Designing a minibinder against 3-hydroxybutyryl-CoA dehydratase

The surface covered by the binder was mostly a face of β-strands on 3-hydroxybutyryl-CoA dehydratase from Enterocloster. Exposed hydrophobic side chains and threonines lay beside charged residues, with loops and a short stretch of helix at the margins.

Target sequence: MAMMQFEQKTVDTLKIGDFSLFTKTVSETDIVLYAGISADFAPVHLNEQYAAQTRFGSRIAHPMLLGTMAGGAIYRLLSPSSICVKREFEVIAPVFAGETVTIRAEIASLDREHNRVVVEFECYNVKEELVLRGSSLEALDLVEGEQVKA

Starting binder, a helical protein of 68 residues: MAEKIKIIMSGGYGEEALQAARELSEEFTREQLKRVDRKVARKGVEYGLDFDKIPDEELEEIFEEVRR

Modelled complex:
């Protein structure tokens, strides 16, 4: 029986300032799928006639969808070694359906005693405007037999 | 540097992507690199987010602009 063969990352293999990028178009399909899994059917995200009457003028992505997408950049930085313990973020500007965004995730601190990493992230649109920023606390000790703490 | 930014923008992960990102960090300050990231992403839209299709010359122009 073959063991799963993934390179494990620990705080010892990572450095403050290590970063990754994740670029994605936030499609109408993404927004509808997120509404379905979250049960957040607010019409500002789904109904163009309604959204057109809001101060946004068109449908916008759920703020929480954007915060979830930070996981794409974090995965590229830490895969497969991490699980999110806490994620905090602020949405600064709306992202409209069909817009392309880039998320930059960067290691801000390492806790070698508890094998945890703080990853800071920022999300920009194609106009180079900041639309979201935040941080994620990630635990790296997913293999059995080691301490797994938040 | 064009090859390195293409690796990380194209969804690279693992040791190759980490090393590419570290090498870029040796050439640019943190703030400069953020500008590079944003400008390359914007250029990528012109190429349907297929970053490998961006001519290296265009990426080098971005690097030169950011270094000023």
């Amino acid at each position: 029986m073959a063991m799963m063969q993934f390179e494990q990352k620990t705080v010892d293999t990572l450095k403050i300032g290590d970063f990754s990028l994740f670029t994605k178009t936030v499609s109408e399909t993404d927004i509808v799928l997120y509404a379905g899994i979250s049960a957040d059917f607010a019409p500002v995200h789904l109904n163009e006639q309604y959204a057109a009457q809001t101060r946004f003028g068109s449908r916008i992505a759920h703020p929480m969808l954007l915060g979830t997408m930070a996981g794409g950049a974090i995965y590229r930085l830490l895969s497969p070694s991490s699980i999110c313990v806490k994620r905090e973020f602020e949405v600064i500007a709306p992202v409209f359906a069909g817009e392309t965004v880039t998320i930059r995730a960067e290691i801000a601190s390492l806790d070698r005693e508890h094998n945890r990493v703080v990853v800071e992230f920022e999300c920009y649109n194609v106009k180079e405007e900041l639309v979201l920023r935040g941080s994620s606390l990630e635990a790296l000790d997913l293999v059995e037999g080691e301490q797994v703490k938040a | 540097m064009a090859e390195k930014i293409k690796i990380i923008m194209s969804g690279g992960y693992g040791e190759e992507a980490l090393q590419a990102a570290r090498e870029l960090s040796e050439e640019f300050t943190r703030e400069q690199l953020k500008r590079v990231d944003r400008k390359v992403a914007r250029k990528g839209v012109e190429y349907g987010l297929d970053f490998d299709k961006i001519p290296d010359e265009e990426l080098e122009e971005i690097f030169e602009e950011v270094r000023r």

All structures and binding effects were computed predictions, not measurements. Each trial made replacements in the incumbent, the best design so far, and these were carried forward only if the variant displaced it.

Trial 1. V45L/G48D changed a helix 3 valine resting on target T100 and a loop glycine with no lasting target contact. The double substitution was predicted to be roughly neutral for affinity, and the incumbent stayed. Binder L45 reached target V126 as well as T100, while D48 found no partner, so the added contact brought no evident net gain.

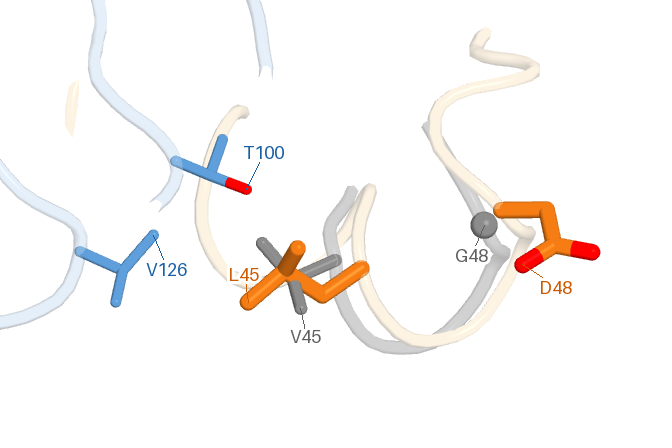
V45L/G48D is shown near target T100 and V126, with old side chains gray, new ones orange and target residues blue. In every panel, a dashed line is a polar contact in that particular model; the text goes by what most predictions agree on, which may be fewer bonds.

Trial 2. Y13T/A21W/R30K altered a loop tyrosine lying against target R76, a helix 2 alanine on target F19, and a helix 3 arginine paired with target E106. Scoring suggested much poorer binding. The variant could not be placed reliably on the target. Tryptophan may have crowded F19, but any of the replacements could have contributed.

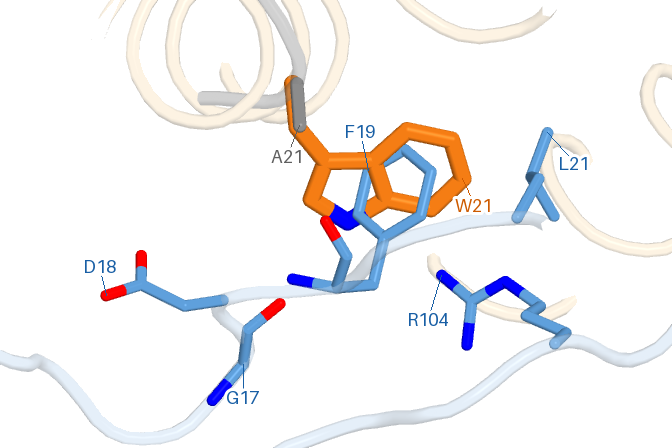
A21W is overlaid on the incumbent's pose near target D18, F19 and L21.

Trial 3. I8T/D37P replaced a helix 1 isoleucine covering target F19 and L21, and a helix 3 aspartate that touched L21 and formed a salt bridge with target R104. The computed verdict was reduced binding, with no dependable model of the complex. Proline lacks both the charge and the backbone NH that supports a helix, while threonine offers less hydrophobic surface, so either could have been responsible.

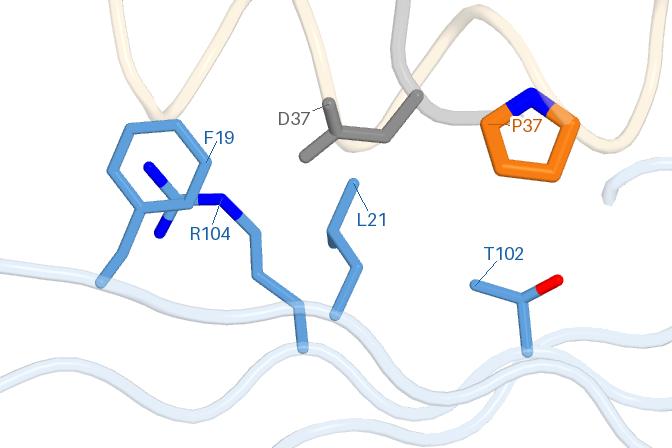
D37P is overlaid on the incumbent's pose near target L21 and R104.

Trial 4. S25N/V36I changed a helix 2 serine that grazed target G17 and F19, and a helix 3 valine without a regular target partner. The pair was predicted to enhance affinity and became part of the incumbent. Binder N25 hydrogen-bonded to the backbone of G17 and packed against F19. Its longer amide probably spanned a gap that serine could not, although V36I might also have helped within the binder.

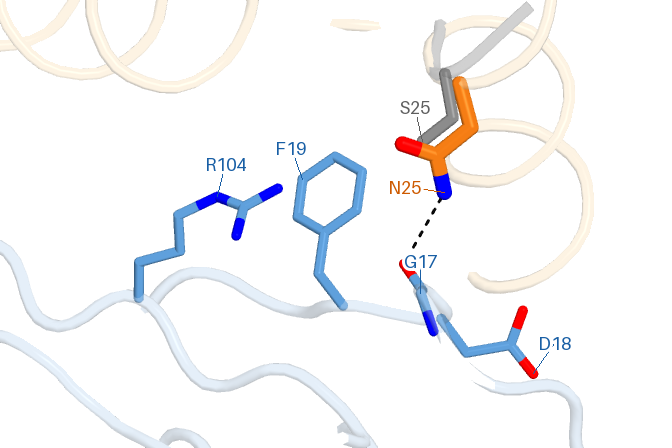
S25N is shown beside target G17 and F19.

Trial 5. Y13I/A41Q exchanged the tyrosine on target R76 and a helix 3 alanine that just reached target T102. Scoring pointed to far poorer binding. No trustworthy arrangement emerged, so contacts could not show which replacement was at fault.

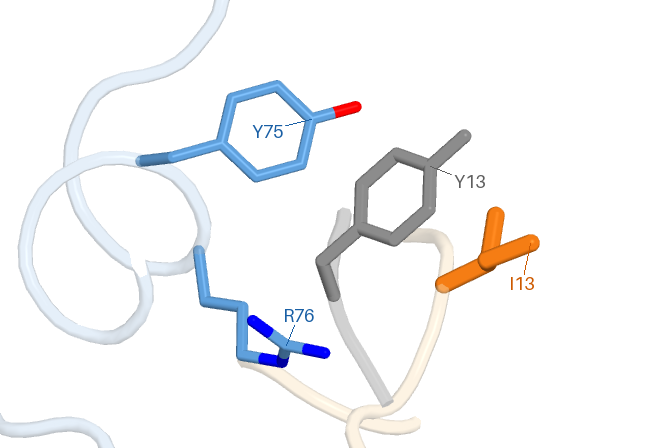
Y13I is overlaid on the incumbent's pose near target Y75 and R76.

Trial 6. Y13F/N25L removed the hydroxyl from the tyrosine on target R76, along with the amide bonded to target G17. The predicted verdict was greatly reduced binding, and the binder's placement was uncertain. Leucine's side chain cannot hydrogen-bond to a backbone, a plausible cause, though the lost hydroxyl was not tested separately.

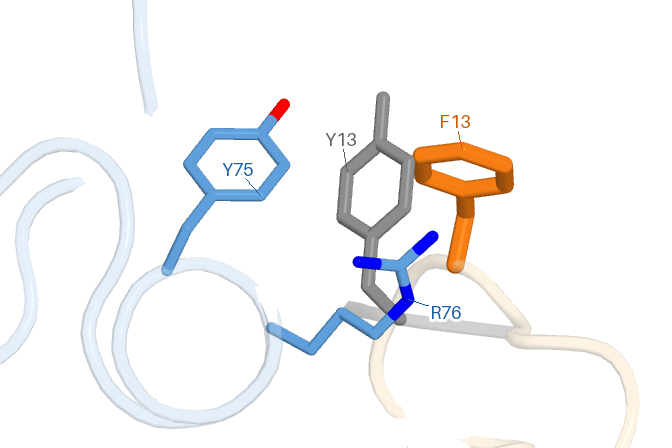
Y13F is overlaid on the incumbent's pose near target Y75 and R76.

Trial 7. I8L/A21S changed two residues on target F19, the first also touching target L21. The substitutions were predicted to enhance affinity greatly, and both were carried forward. Binder L8 and S21 kept the same partners, while binder R30 gained a salt bridge to target E120. A subtly different fit over the hydrophobic patch may have seated the binder better, but neither replacement could be credited alone.

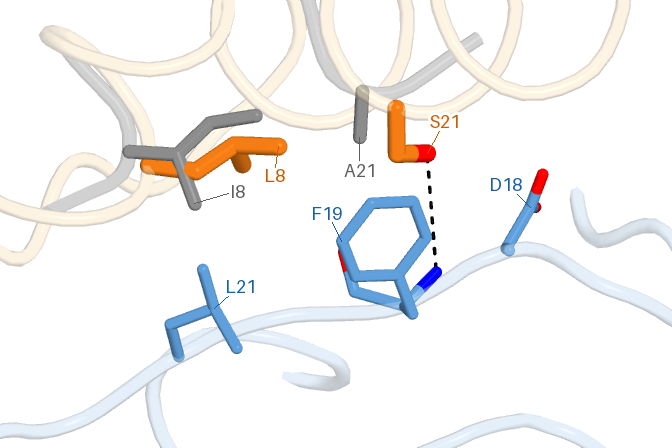
I8L/A21S is shown with target D18, F19 and L21.

Trial 8. M9N/S21R replaced a helix 1 methionine on target L21 and the serine on target F19. Scoring suggested much weaker binding, and no reliable complex was obtained. Asparagine probably covered the target leucine poorly, and arginine, like tryptophan earlier, may have been too large for binder position 21.

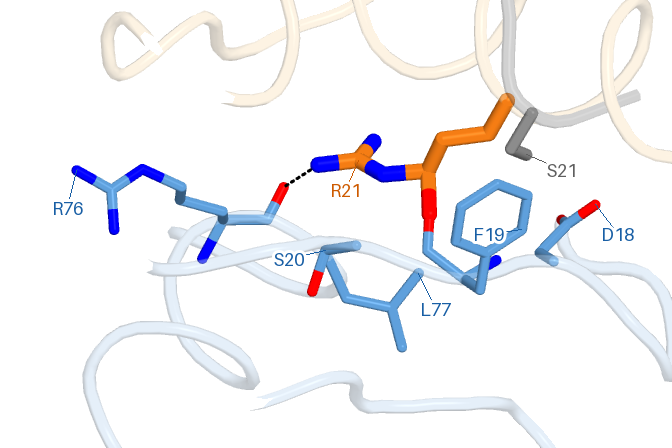
S21R is shown near target D18, F19 and R76.

Trial 9. N25V/V45L changed the asparagine bonded to target G17 and the valine that now rested on target V126. The modelled verdict was sharply reduced binding. Binder V25 still touched target F19 but lost the hydrogen bond, L45 contacted target T100 and V126, and binder R42 lost its salt bridge to target E128. Since V45L had been tolerated in trial 1, the missing amide was the likelier cause.

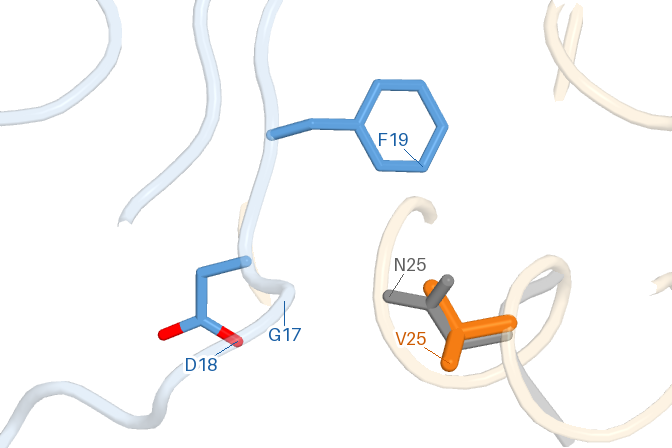
N25V is shown beside target G17, D18 and F19.

Trial 10. Y13R/K34N altered the tyrosine on target R76 and a helix 3 lysine that lay along target R104 and paired with target E122. The substitutions were predicted to reduce affinity greatly. Binder R13 packed against target Y75 and R76 and hydrogen-bonded to Y75, but N34 hardly reached the target. Binder R38 also lost a salt bridge to E122, and binder V45 left target V126. Shortening and neutralizing the lysine may have outweighed the new loop contacts, though an arginine beside R76 could also have been costly.

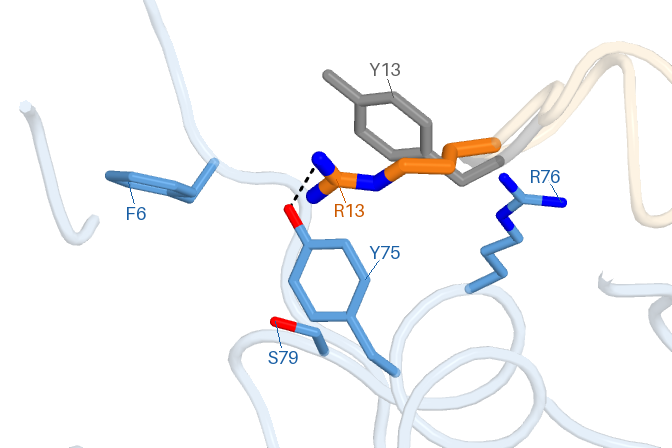
Y13R is shown with target Y75, R76 and S79.

Trial 11. I7L/Y13I/L59V combined replacement of the tyrosine on target R76 with changes in helices 1 and 4, at positions lacking persistent target contacts. Scoring suggested better binding, and all three entered the incumbent. Binder I13 nestled against target Y75, R76 and S79, while L7 and V59 stayed out of contact. A compact branched side chain may have suited this margin. Yet Y13I had also been in the losing variant of trial 5, so its companions or the intervening changes evidently mattered.

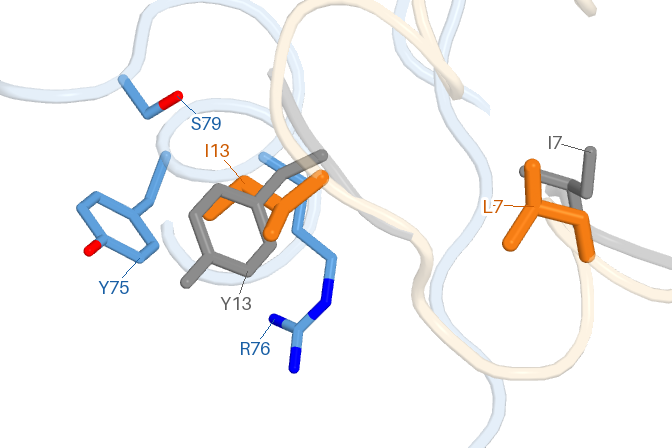
Y13I and I7L are shown with target Y75, R76 and S79.

Trial 12. L8I/D37E restored isoleucine over target F19 and L21 and lengthened the aspartate paired with target R104. The computed verdict was reduced binding. Binder I8 added a contact with target S20 and E37 kept the salt bridge, but binder R30 lost target E120. That bridge had appeared alongside L8, hinting that side-chain shape here influenced how the whole binder sat, although the longer acid could also have shifted it.

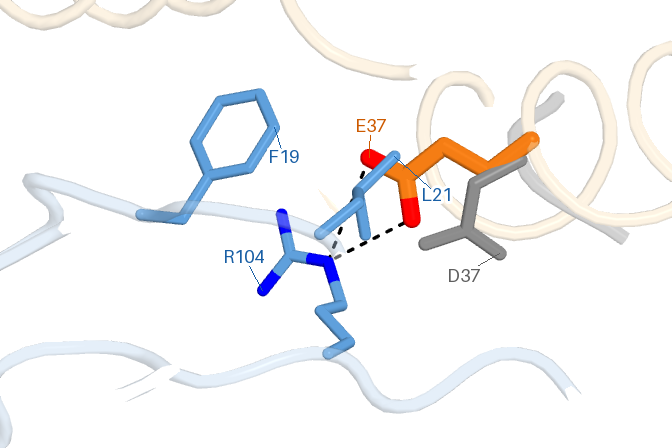
D37E is shown with target F19, L21 and R104.

Trial 13. I13W/F51V replaced the isoleucine on target Y75, R76 and S79, and a loop phenylalanine on target T23. The pair was predicted to reduce affinity. Binder W13 retained only R76 and V51 had no stable contact, although binder D37 gained a backbone hydrogen bond to target Y124. Lost packing in both loops probably outweighed that gain.

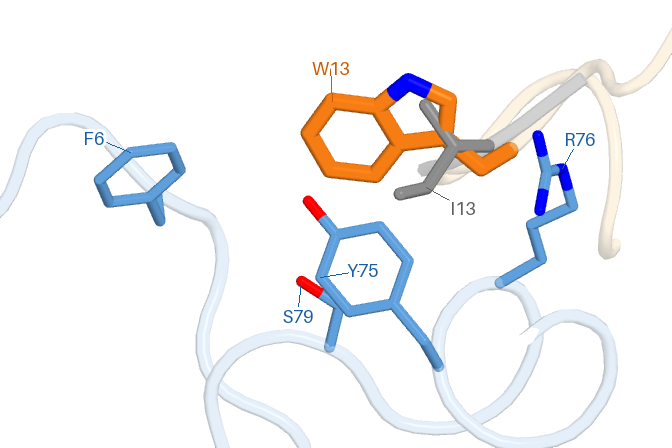
I13W is shown near target Y75, R76 and S79.

Trial 14. K39I/A41W/F51T changed a helix 3 lysine paired with target E128, the alanine skimming target T102 and V126, and the phenylalanine on target T23. Scoring indicated far poorer binding. Binder W41 spread across target T23, T100, T102 and V126, but I39 could not form the salt bridge and T51 lost contact. The extra packing either failed to repay those losses or was itself too bulky.

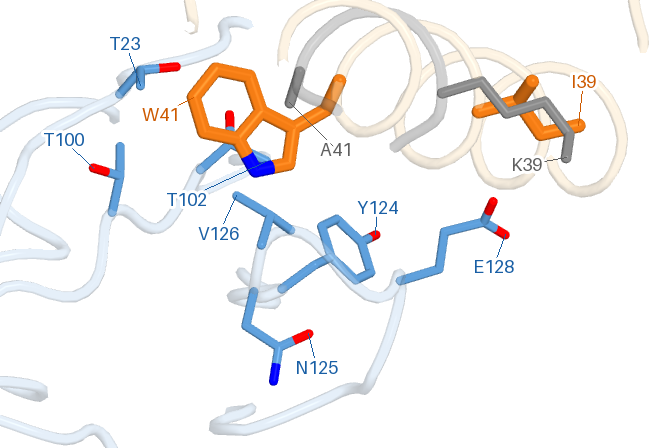
A41W and K39I are shown with target T23, T100, T102, V126 and E128.

Trial 15. G14A/D37S altered a loop glycine brushing target R76 and S79, and the aspartate paired with target R104. The predicted verdict was much reduced binding. Binder S37 still touched target L21 but made no salt bridge, A14 had no regular contact, and binder I13 slipped off target Y75. Both the lost charge and a less flexible loop were plausible causes.

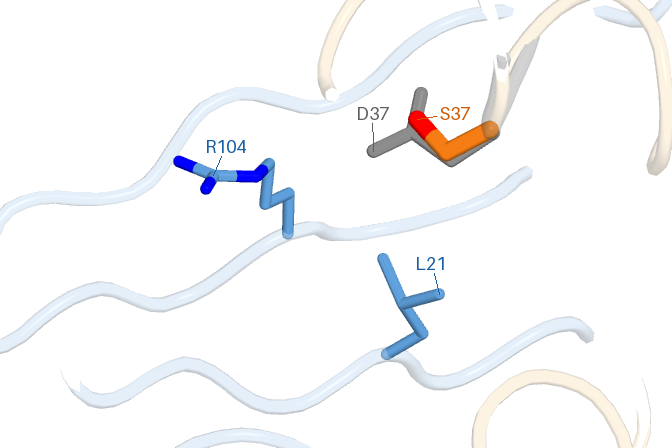
D37S is shown beside target L21 and R104.

Trial 16. K34A/F51L trimmed the lysine contacting target R104 and E122 and replaced the ring on target T23. The substitutions were predicted to reduce affinity greatly, leaving no credible placement of the binder. Their effects could not be separated, but the result agreed with earlier losses involving each position.

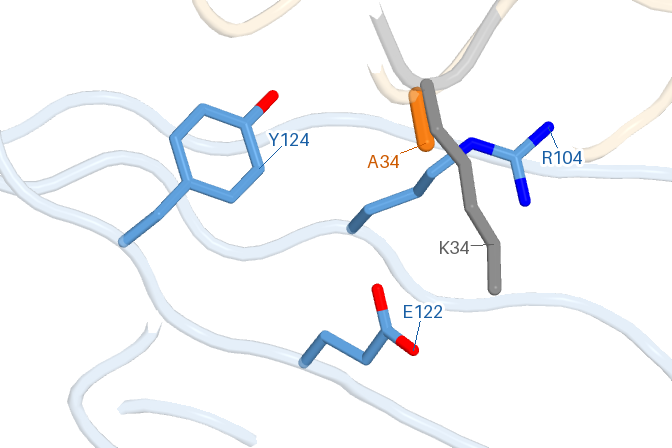
K34A is shown near target R104, E122 and Y124.

The best design was the incumbent from trial 11. It carried I7L/I8L/Y13I/A21S/S25N/V36I/L59V and was predicted to bind far better than the start, with a confidently modelled interface.

Final sequence: MAEKIKLLMSGGIGEEALQASRELNEEFTREQLKRIDRKVARKGVEYGLDFDKIPDEEVEEIFEEVRR

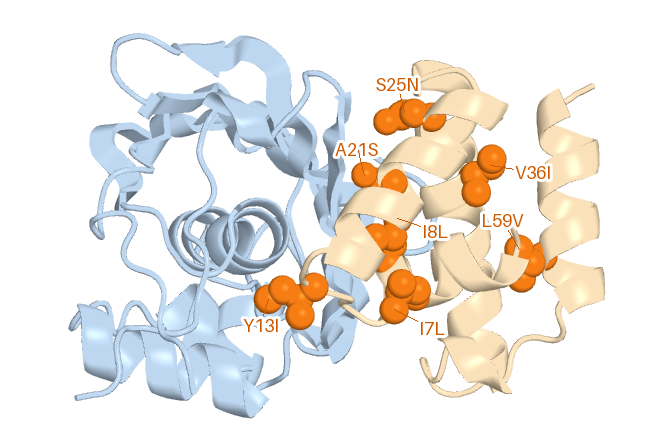
The final complex is shown with the target pale blue, the binder pale orange and side chains that differ from the start as orange spheres.

The predictions favored hydrophobic cover over target F19 and L21, supplied by binder L8, M9, L24 and L33, with a small residue at binder position 21. At the margins they favored binder N25 for the backbone of target G17, a compact isoleucine at binder position 13 against target Y75, R76 and S79, and aromatic binder F51 on target T23.

They also favored complementary charges: binder R22 with target D18 and, along helix 3, binder R30 with target E106 and E120, binder K34 with target E122, binder D37 with target R104, and binder K39 and R42 with target E128. Because replacements always came in groups, these preferences remained inferences. The changes to avoid appeared to be bulk at binder position 21, hydrophobic residues at 25, proline within helix 3, smaller side chains at 51, and giving up a salt bridge for extra packing.